# An antibody on the helical face of a histidine kinase

The binder covers a helical surface on a Mucilaginibacter protein annotated as containing a signal transduction histidine kinase dimerisation/phosphoacceptor domain. Leucines lie among polar and charged side chains there. The binder is an antibody Fv, and in the starting design its heavy-chain loops sit along this surface while its light chain also meets the target's lysine-rich N-terminal stretch.

Target: MKSPAKDKTKANSPGKTSDDTLRTLKHDINNQLSNILLALEQLRYEIPDASEDCTFYLESISLSTKKINALLKETE

Starting antibody: VH: EVKLEESGGGLVQPGGSMKLSCVASGISISLVVTSWVRQSPEKGLEWVAEIEHALGGSATHYAASVKGRFTISRDDSKSSVYLQMNNLRPEDTGIYYCTTGGVPVPGFAYWGQGTSLTVSS VL: DIVLTQSPASLAVSLGQRATISCRASESLFYADENLLNWFQQRPGQPPKLLIYAASKLYSGVPARFSGSGSGTDFSLNIHPMEEDDTAMYFCQQDYKLPYTFGGGTKLEIK

This is the structural model for those sequences.
Amino acid sequence: MKSPAKDKTKANSPGKTSDDTLRTLKHDINNQLSNILLALEQLRYEIPDASEDCTFYLESISLSTKKINALLKETE
Amino acid sequence: EVKLEESGGGLVQPGGSMKLSCVASGISISLVVTSWVRQSPEKGLEWVAEIEHALGGSATHYAASVKGRFTISRDDSKSSVYLQMNNLRPEDTGIYYCTTGGVPVPGFAYWGQGTSLTVSS
Amino acid sequence: DIVLTQSPASLAVSLGQRATISCRASESLFYADENLLNWFQQRPGQPPKLLIYAASKLYSGVPARFSGSGSGTDFSLNIHPMEEDDTAMYFCQQDYKLPYTFGGGTKLEIK
Repeated sequence: MKSPAKDKTKANSPGKTSDDTLRTLKHDINNQLSNILLALEQLRYEIPDASEDCTFYLESISLSTKKINALLKETE
Repeated sequence: EVKLEESGGGLVQPGGSMKLSCVASGISISLVVTSWVRQSPEKGLEWVAEIEHALGGSATHYAASVKGRFTISRDDSKSSVYLQMNNLRPEDTGIYYCTTGGVPVPGFAYWGQGTSLTVSS
Repeated sequence: DIVLTQSPASLAVSLGQRATISCRASESLFYADENLLNWFQQRPGQPPKLLIYAASKLYSGVPARFSGSGSGTDFSLNIHPMEEDDTAMYFCQQDYKLPYTFGGGTKLEIK
């Protein structure tokens, strides 16, 4: 959940390529994925006695989020 | 409840070394960016270093004034972030805060109480 | 490095009135439909506390009497109505690019 790519103003700078732009996008997506996982963690503190269905959905969101991260890593 | 507790500050001579620790609870530090920010009357608030969340490869970045002298690291099993500071200078004097991101902000959402560092002869 | 210039350096405001603090950035902070500027409050002896992120978004738990506005290079923090607990230093901070930088601060107190 860190801010977007460390060098956001350089997406169109001299020396930037389509690969650099894609790298910046992947970094930004990973930041949002980390934010989702953190939100799930904090939500579980708010519902300590979650039902089995609630727990299943929370884990399903977590799993999908981690899968998206894994898919992004395959394009590297 | 998220809590960050810094430790390791003190008095040190110029050229010396010091290691700061930040212990986090209520939050998984592998999911957030952690930074050290220092504060002095002369320079105000000054970002020093960061270590990114694990999904971002735990990349580290440093302010130019400390690059090559300071090293930030994270130990997830101890829920701790460290700042190794070498070749300390008087201008490194200040209060050092550990700070992390939190939903939905990328950084600087949670702060510890700070640990004091004085670099003086 | 991006320089953030705050004004005024010091401000005294009567209870119930509006306090306005300005922050000007040396370059635009606009990225991906957001202005990457944050506002912090620091009471004496305490660490900074996040009030506003992305120029205008209220952080969790922060009273609605705090608001932020602005875009590009010019930003403002507004406090209305002013309350006794608002006596503090206020800092702007940019997340646009490394190194992240803070403004010099504005001391706000009750008139």

Every structure and binding effect here comes from computation, and none has been measured. Numbering is sequential along each chain rather than following an antibody scheme. Each mutant is built from, and compared with, the parent sequence, meaning the best design up to that point.

## The light chain and the N-terminal stretch

Does the mutant with serine in place of light Asp95 retain less affinity than the parent sequence? Prediction: no, it retains about the same.

In CDR-L3, Asp95 makes a backbone hydrogen bond with target Lys8. With serine, the antibody repositions and this residue only grazes target Pro4. The bond seems dispensable, but the parent sequence stays.

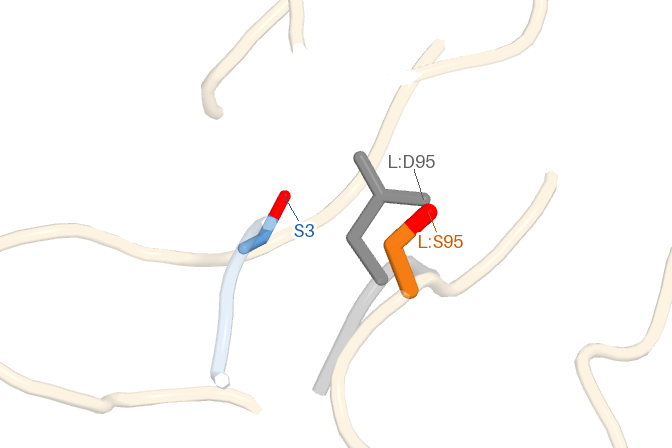
Serine (orange, new) in place of light Asp95 (gray, old), with target Ser3 (blue). Each close-up shows one of several predicted models, with close polar atoms joined by dashes; only those that persist from model to model count as bonds in the text.

Does glutamate in place of light Leu36 make the antibody bind less well? Prediction: no, it binds about as well.

This CDR-L1 leucine rests against target Lys8. Glutamate could complement a lysine's charge, yet it only brushes target Lys2 in an altered pose, while heavy Pro106 picks up target Met1. Leucine is retained.

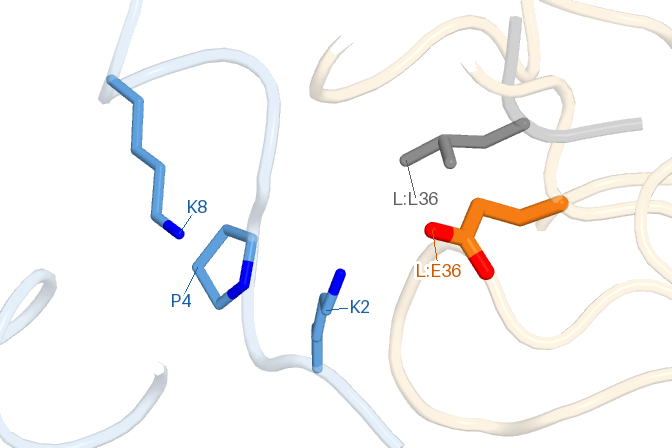
Glutamate in place of light Leu36, with target Lys2, Pro4 and Lys8.

What happens to binding with leucine in place of light Tyr96? Prediction: it is roughly unchanged.

The CDR-L3 tyrosine skims target Lys8 and Thr9, whereas leucine settles against Thr9. Leucine is not carried forward. Together, these light-chain results suggest that the exact contacts with the N-terminal stretch matter little.

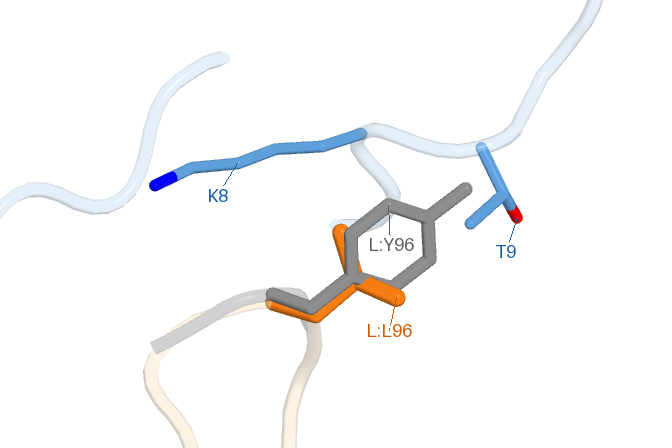
Leucine in place of light Tyr96, with target Lys8 and Thr9.

## The heavy chain's H1 and H2 loops

How does threonine in place of heavy Val33 stack up against the parent sequence? Prediction: roughly level.

Neither side chain keeps a consistent contact with the target from this CDR-H1 position. Their shapes are similar, and the added hydroxyl apparently has little to do. Valine stays.

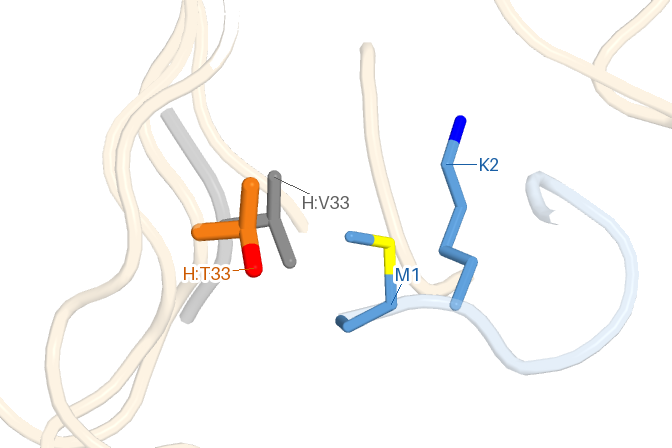
Threonine in place of heavy Val33, with target Met1 and Lys2.

Does the mutant with proline in place of heavy Glu52 retain less affinity? Prediction: yes, far less.

Glu52, in CDR-H2, hydrogen bonds to target His27. The mutant yields no reliable model of the complex and is dropped. Proline cannot make that side-chain bond, and its ring restricts the backbone, so it may also distort the loop.

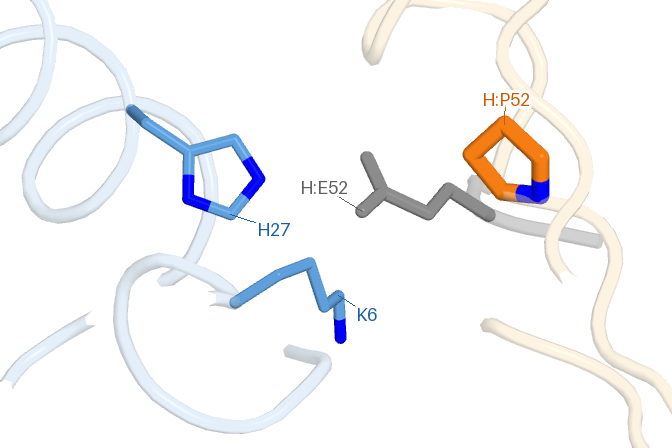
Proline in place of heavy Glu52, laid onto the earlier design's pose, with target Lys6 and His27.

Does glutamine in place of heavy Gly26 make the antibody bind less well? Prediction: no, it binds better.

This CDR-H1 glycine makes a backbone hydrogen bond with target Gln42. Glutamine preserves it and also lies against target Tyr45. Covering an aromatic surface that glycine cannot reach plausibly explains the gain, and this mutant becomes the parent sequence.

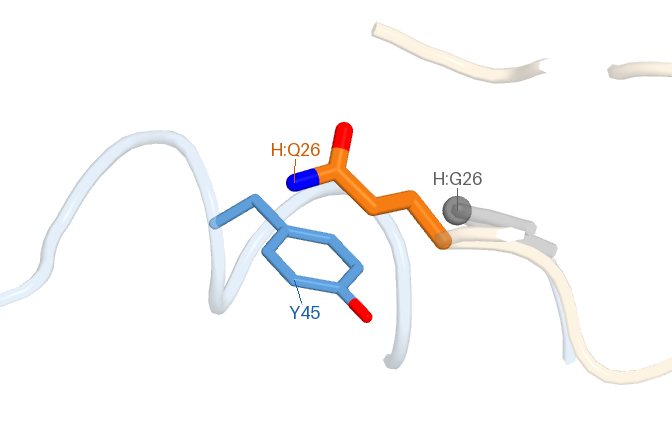
Glutamine in place of heavy Gly26, with target Tyr45.

What happens to binding with isoleucine in place of heavy Val32? Prediction: it gets weaker.

Both side chains meet target Leu38 from CDR-H1, so the contacts do not explain the loss. The extra carbon may crowd a snug spot. Valine is kept.

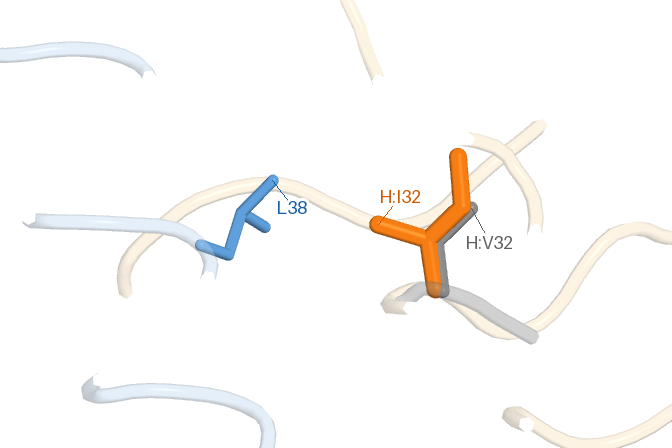
Isoleucine in place of heavy Val32, with target Leu38.

## Along the helix, from Thr24 to Glu41

How does arginine in place of light Tyr31 compare with the parent sequence on binding? Prediction: it comes out ahead.

The CDR-L1 tyrosine leans on target Lys8 and hydrogen bonds to target Asp28. Arginine instead lies against target Thr24 and forms a salt bridge with Asp28, a natural partner for its positive charge.

The antibody also resettles. Heavy Leu55 gains a backbone hydrogen bond with target Asn69, and heavy Pro106 takes over packing against target Asn31 from heavy His53. The benefit may come from both the charge pair and the new seating. Arg31 joins the parent sequence.

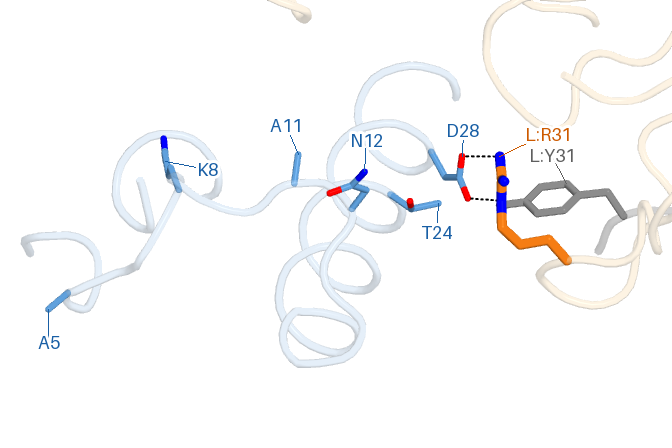
Arginine in place of light Tyr31, with target residues including Lys8, Thr24 and Asp28.

Does a heavy chain with glutamine in place of Leu31, glutamate in place of Val33, serine in place of His53 and glutamate in place of Ala54 leave the antibody with less affinity? Prediction: yes, far less.

In CDR-H1, heavy Leu31 nestles against target Leu37 and Leu38 and makes a backbone hydrogen bond with target Ser34. Polar glutamine keeps only glancing contact. In CDR-H2, heavy His53 sits against target Asn30 and Ser34 and hydrogen bonds to target Asn31, while serine offers just a bond to Ser34.

The new glutamates hardly engage the target, and heavy Ser28 loses its bonds to target Glu41. Lost packing is a likely cause, but no single replacement can be blamed. The set is discarded.

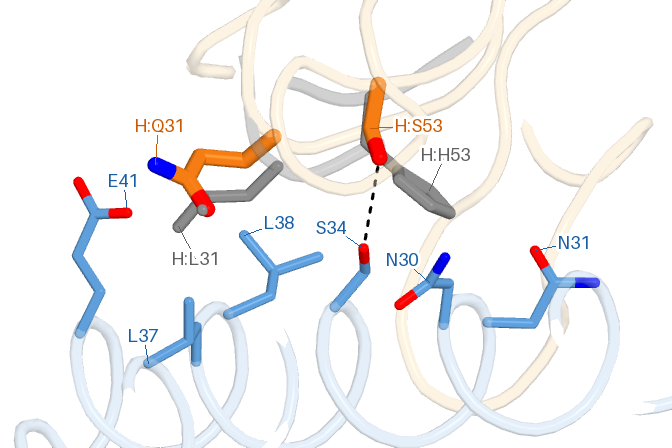
Glutamine in place of heavy Leu31 and serine in place of heavy His53, with target Asn30, Asn31, Ser34, Leu37, Leu38 and Glu41.

Does glycine in place of light Arg31 make the antibody bind less well? Prediction: yes, less well.

Without a side chain, the position loses both target Thr24 and the salt bridge to target Asp28. The antibody moves, giving up the heavy Leu55 bond to target Asn69 and the heavy Pro106 contact with target Asn31. Heavy Gln26 and His53 recover packing against target Tyr45 and Asn31 respectively, apparently not enough to compensate. Arginine stays.

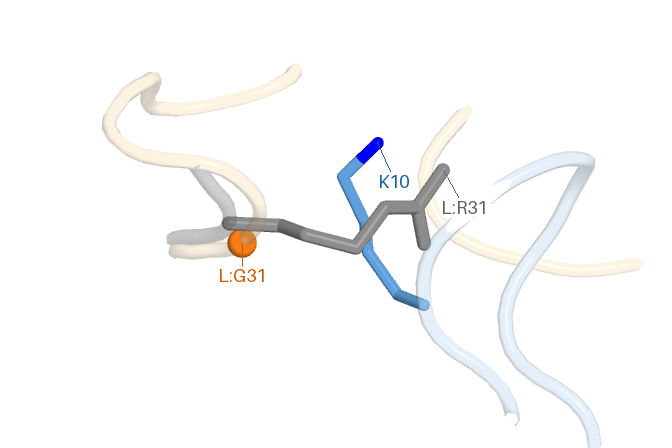
Glycine in place of light Arg31, with the old binder laid onto the new pose and target Lys10 drawn.

## The surface around Leu37 and Leu38

What happens to binding with methionine in place of heavy Leu55? Prediction: very little changes.

This CDR-H2 leucine touches target Leu33, Ser34, Leu37 and Asn69, with a backbone hydrogen bond to Asn69. Flexible methionine keeps all of that, reaches target Lys66 and adds a backbone bond with target Asn30. Either hydrophobic side chain seems to suit the site, and the extra contacts bring no clear advantage. Leucine remains.

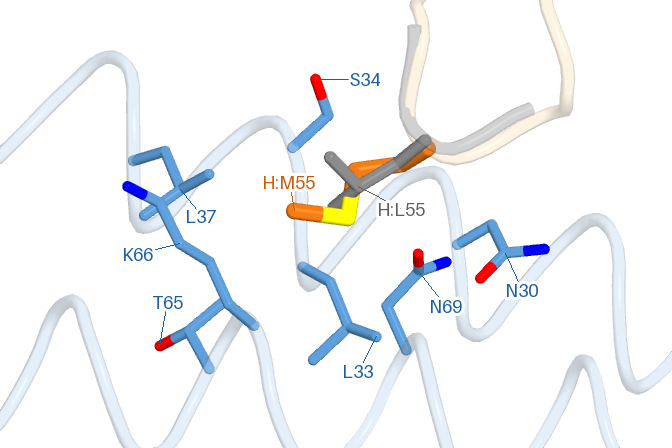
Methionine in place of heavy Leu55, with target residues including Asn30, Leu33, Leu37, Lys66 and Asn69.

How does a mutant with tyrosine in place of heavy Ile27, serine in place of heavy Leu55, tryptophan in place of heavy Gly102 and tyrosine in place of light Arg31 stack up? Prediction: far behind the parent sequence.

No dependable pose emerges. In the parent, heavy Ile27 (CDR-H1) and Gly102 (CDR-H3) just reach target Leu38, so large rings there could clash. Serine removes most of the hydrophobic side chain at heavy 55, and tyrosine removes the charge facing target Asp28. These possible causes cannot be separated, and nothing is carried forward.

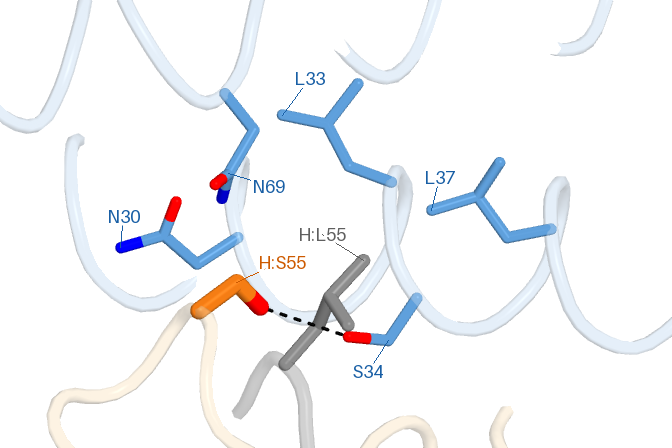
Serine in place of heavy Leu55, with target Asn30, Leu33, Ser34, Leu37 and Asn69.

Does the mutant with threonine in place of heavy Ser28 retain less affinity? Prediction: no, about the same.

The CDR-H1 serine hydrogen bonds to target Glu41 through both backbone and side chain. Threonine keeps the side-chain bond as the pose adjusts, suggesting that a small hydroxyl-bearing residue is enough. The parent sequence is unchanged.

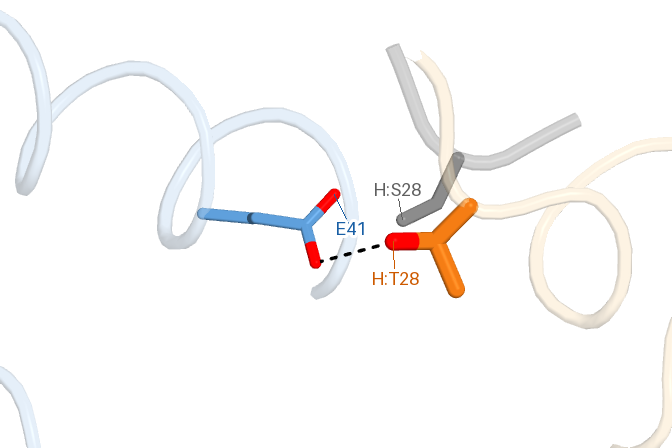
Threonine in place of heavy Ser28, with target Glu41.

Does isoleucine in place of heavy Val32 bind less well now that the parent sequence carries light Arg31? Prediction: yes, less well.

Isoleucine again contacts target Leu38, as valine does, but this time heavy Pro106 loses its contact with target Asn31. A penalty in both backgrounds supports the idea that space here is limited. Valine stays.

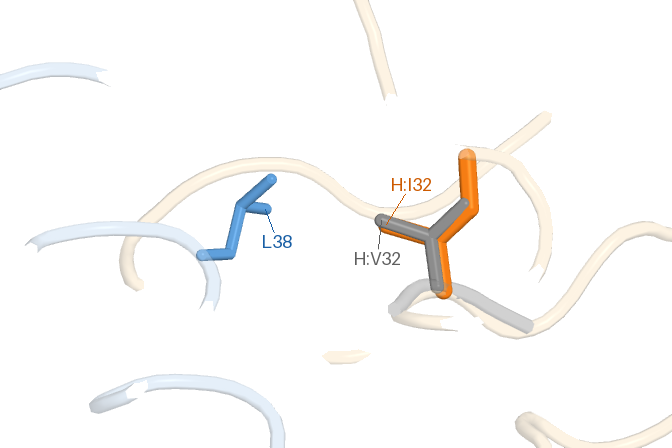
Isoleucine in place of heavy Val32, with target Leu38.

## The polar stretch from His27 to Asn31

What happens to binding with threonine in place of heavy Ser28, arginine in place of heavy Glu52, methionine in place of heavy Leu55 and serine in place of light Lys97? Prediction: it improves.

Heavy Glu52 by now only grazes target His27, whereas the longer arginine hydrogen bonds to target Asn31. Heavy Thr28 holds target Glu41, and heavy Met55 extends its packing to target Asn30 and Lys66. Light position 97, in CDR-L3, has no lasting target contact before or after.

Thr28 and Met55 each made little difference alone, which makes Arg52 a tempting explanation, but it is never tested by itself. All four replacements enter the parent sequence.

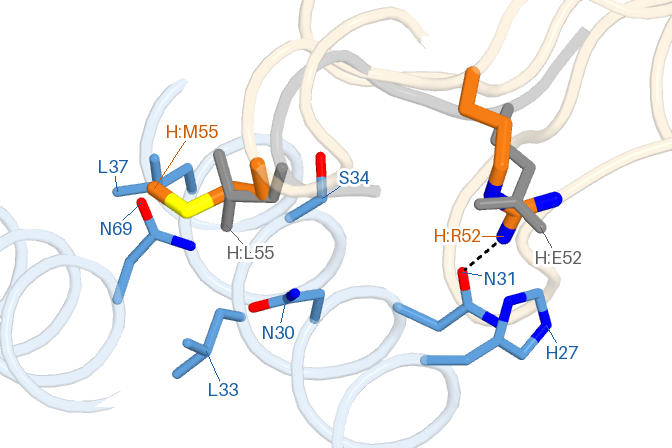
Methionine in place of heavy Leu55 and arginine in place of heavy Glu52, with target residues including His27, Asn30, Asn31, Leu37 and Asn69.

How does serine in place of light Arg31 compare with the parent sequence? Prediction: it falls far behind.

Short, uncharged serine holds neither target Thr24 nor Asp28. The antibody changes position and heavy Arg52 comes to rest against target His27, which seems a poor substitute for the salt bridge. Arginine is retained.

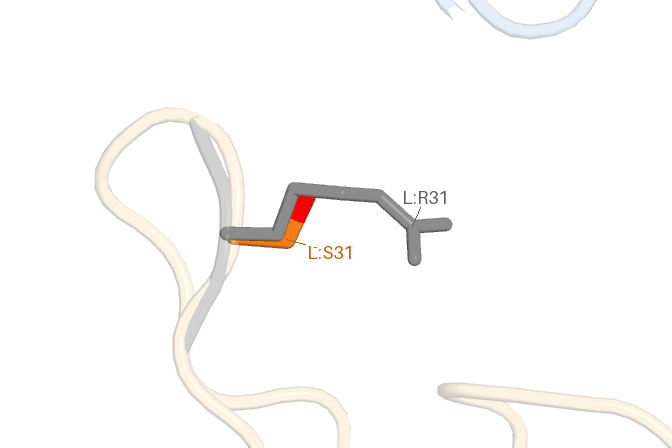
Serine in place of light Arg31, with the old binder laid onto the new pose and no target residue close enough to draw.

Does a heavy chain with tyrosine in place of Val32, leucine in place of His53, lysine in place of Gly57 and glutamine in place of Pro104 leave the antibody with less affinity? Prediction: yes, far less.

The complex cannot be modelled with confidence. Heavy Val32, Gly57 and Pro104 lightly touch the target in the parent, near Leu38, Lys73 and Asn35 respectively. Tyrosine may be too bulky, lysine may repel target Lys73, and glutamine may loosen CDR-H3. Leucine also cannot reproduce the heavy His53 side-chain bond to target Asn31. The individual effects are unknown, and the mutant is set aside.

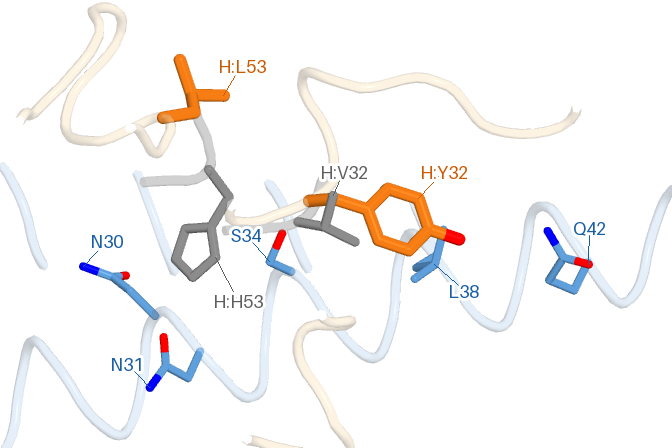
Leucine in place of heavy His53 and tyrosine in place of heavy Val32, laid onto the earlier design's pose, with target Asn30, Asn31, Ser34, Leu38 and Gln42.

Does tyrosine in place of light Arg31 make the antibody bind less well? Prediction: yes, much less well.

Tyrosine hydrogen bonds to target Asp28 but trades target Thr24 for Lys2. As the antibody reorients, heavy Met55 loses target Lys66 and its backbone bond to Asn69, and heavy His53 exchanges packing against target Asn30 for Asn31. Heavy Val32 and His61 gain contacts with target Leu38 and Pro4. Even so, a neutral bond to Asp28 appears unable to stand in for the charge pair, and arginine stays.

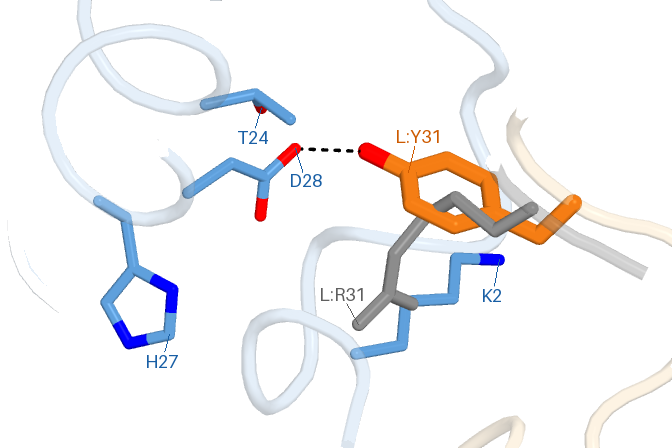
Tyrosine in place of light Arg31, with target Lys2, Thr24, His27 and Asp28.

## The whole interface

The best design carries heavy Gln26, Thr28, Arg52 and Met55 with light Arg31 and Ser97. It is predicted to bind far better than the starting antibody, and its interface is modelled with confidence.

Final antibody: VH: EVKLEESGGGLVQPGGSMKLSCVASQITISLVVTSWVRQSPEKGLEWVAEIRHAMGGSATHYAASVKGRFTISRDDSKSSVYLQMNNLRPEDTGIYYCTTGGVPVPGFAYWGQGTSLTVSS VL: DIVLTQSPASLAVSLGQRATISCRASESLFRADENLLNWFQQRPGQPPKLLIYAASKLYSGVPARFSGSGSGTDFSLNIHPMEEDDTAMYFCQQDYSLPYTFGGGTKLEIK

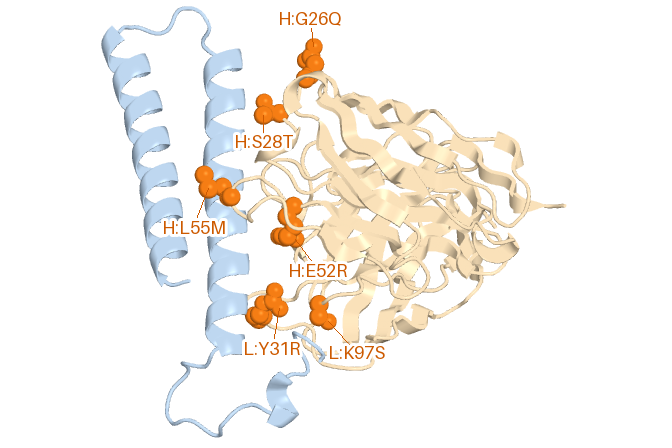
The final complex, with the target pale blue, the binder pale orange and side chains that differ from the start as orange spheres.

The predictions favor a binder that grips the target's helices, with little dependence on its N-terminal stretch. The clearest preference is for a long, positive side chain at light 31, facing target Thr24 and Asp28. Arginine there outperforms tyrosine, glycine and serine.

They also favor hydrophobic cover for the target's leucines. Heavy Leu31 meets Leu37 and Leu38, heavy Val103 meets Leu38 and Ala39, and leucine or methionine at heavy 55 spans Leu33 to Asn69. Around that patch, heavy Arg52 and His53 hydrogen bond to target Asn31, heavy Pro106 rests against it, and serine or threonine at heavy 28 serves target Glu41. Glutamine is preferred to glycine at heavy 26, although its contact with target Tyr45 is not a steady feature of the final model.

The predictions argue against losing the charge at light 31, putting proline at heavy 52, or enlarging heavy Val32 even to isoleucine. On the less direct evidence of combined replacements, they also discourage polar residues at heavy 31 and 55, replacing heavy His53, and crowding large rings around target Leu38.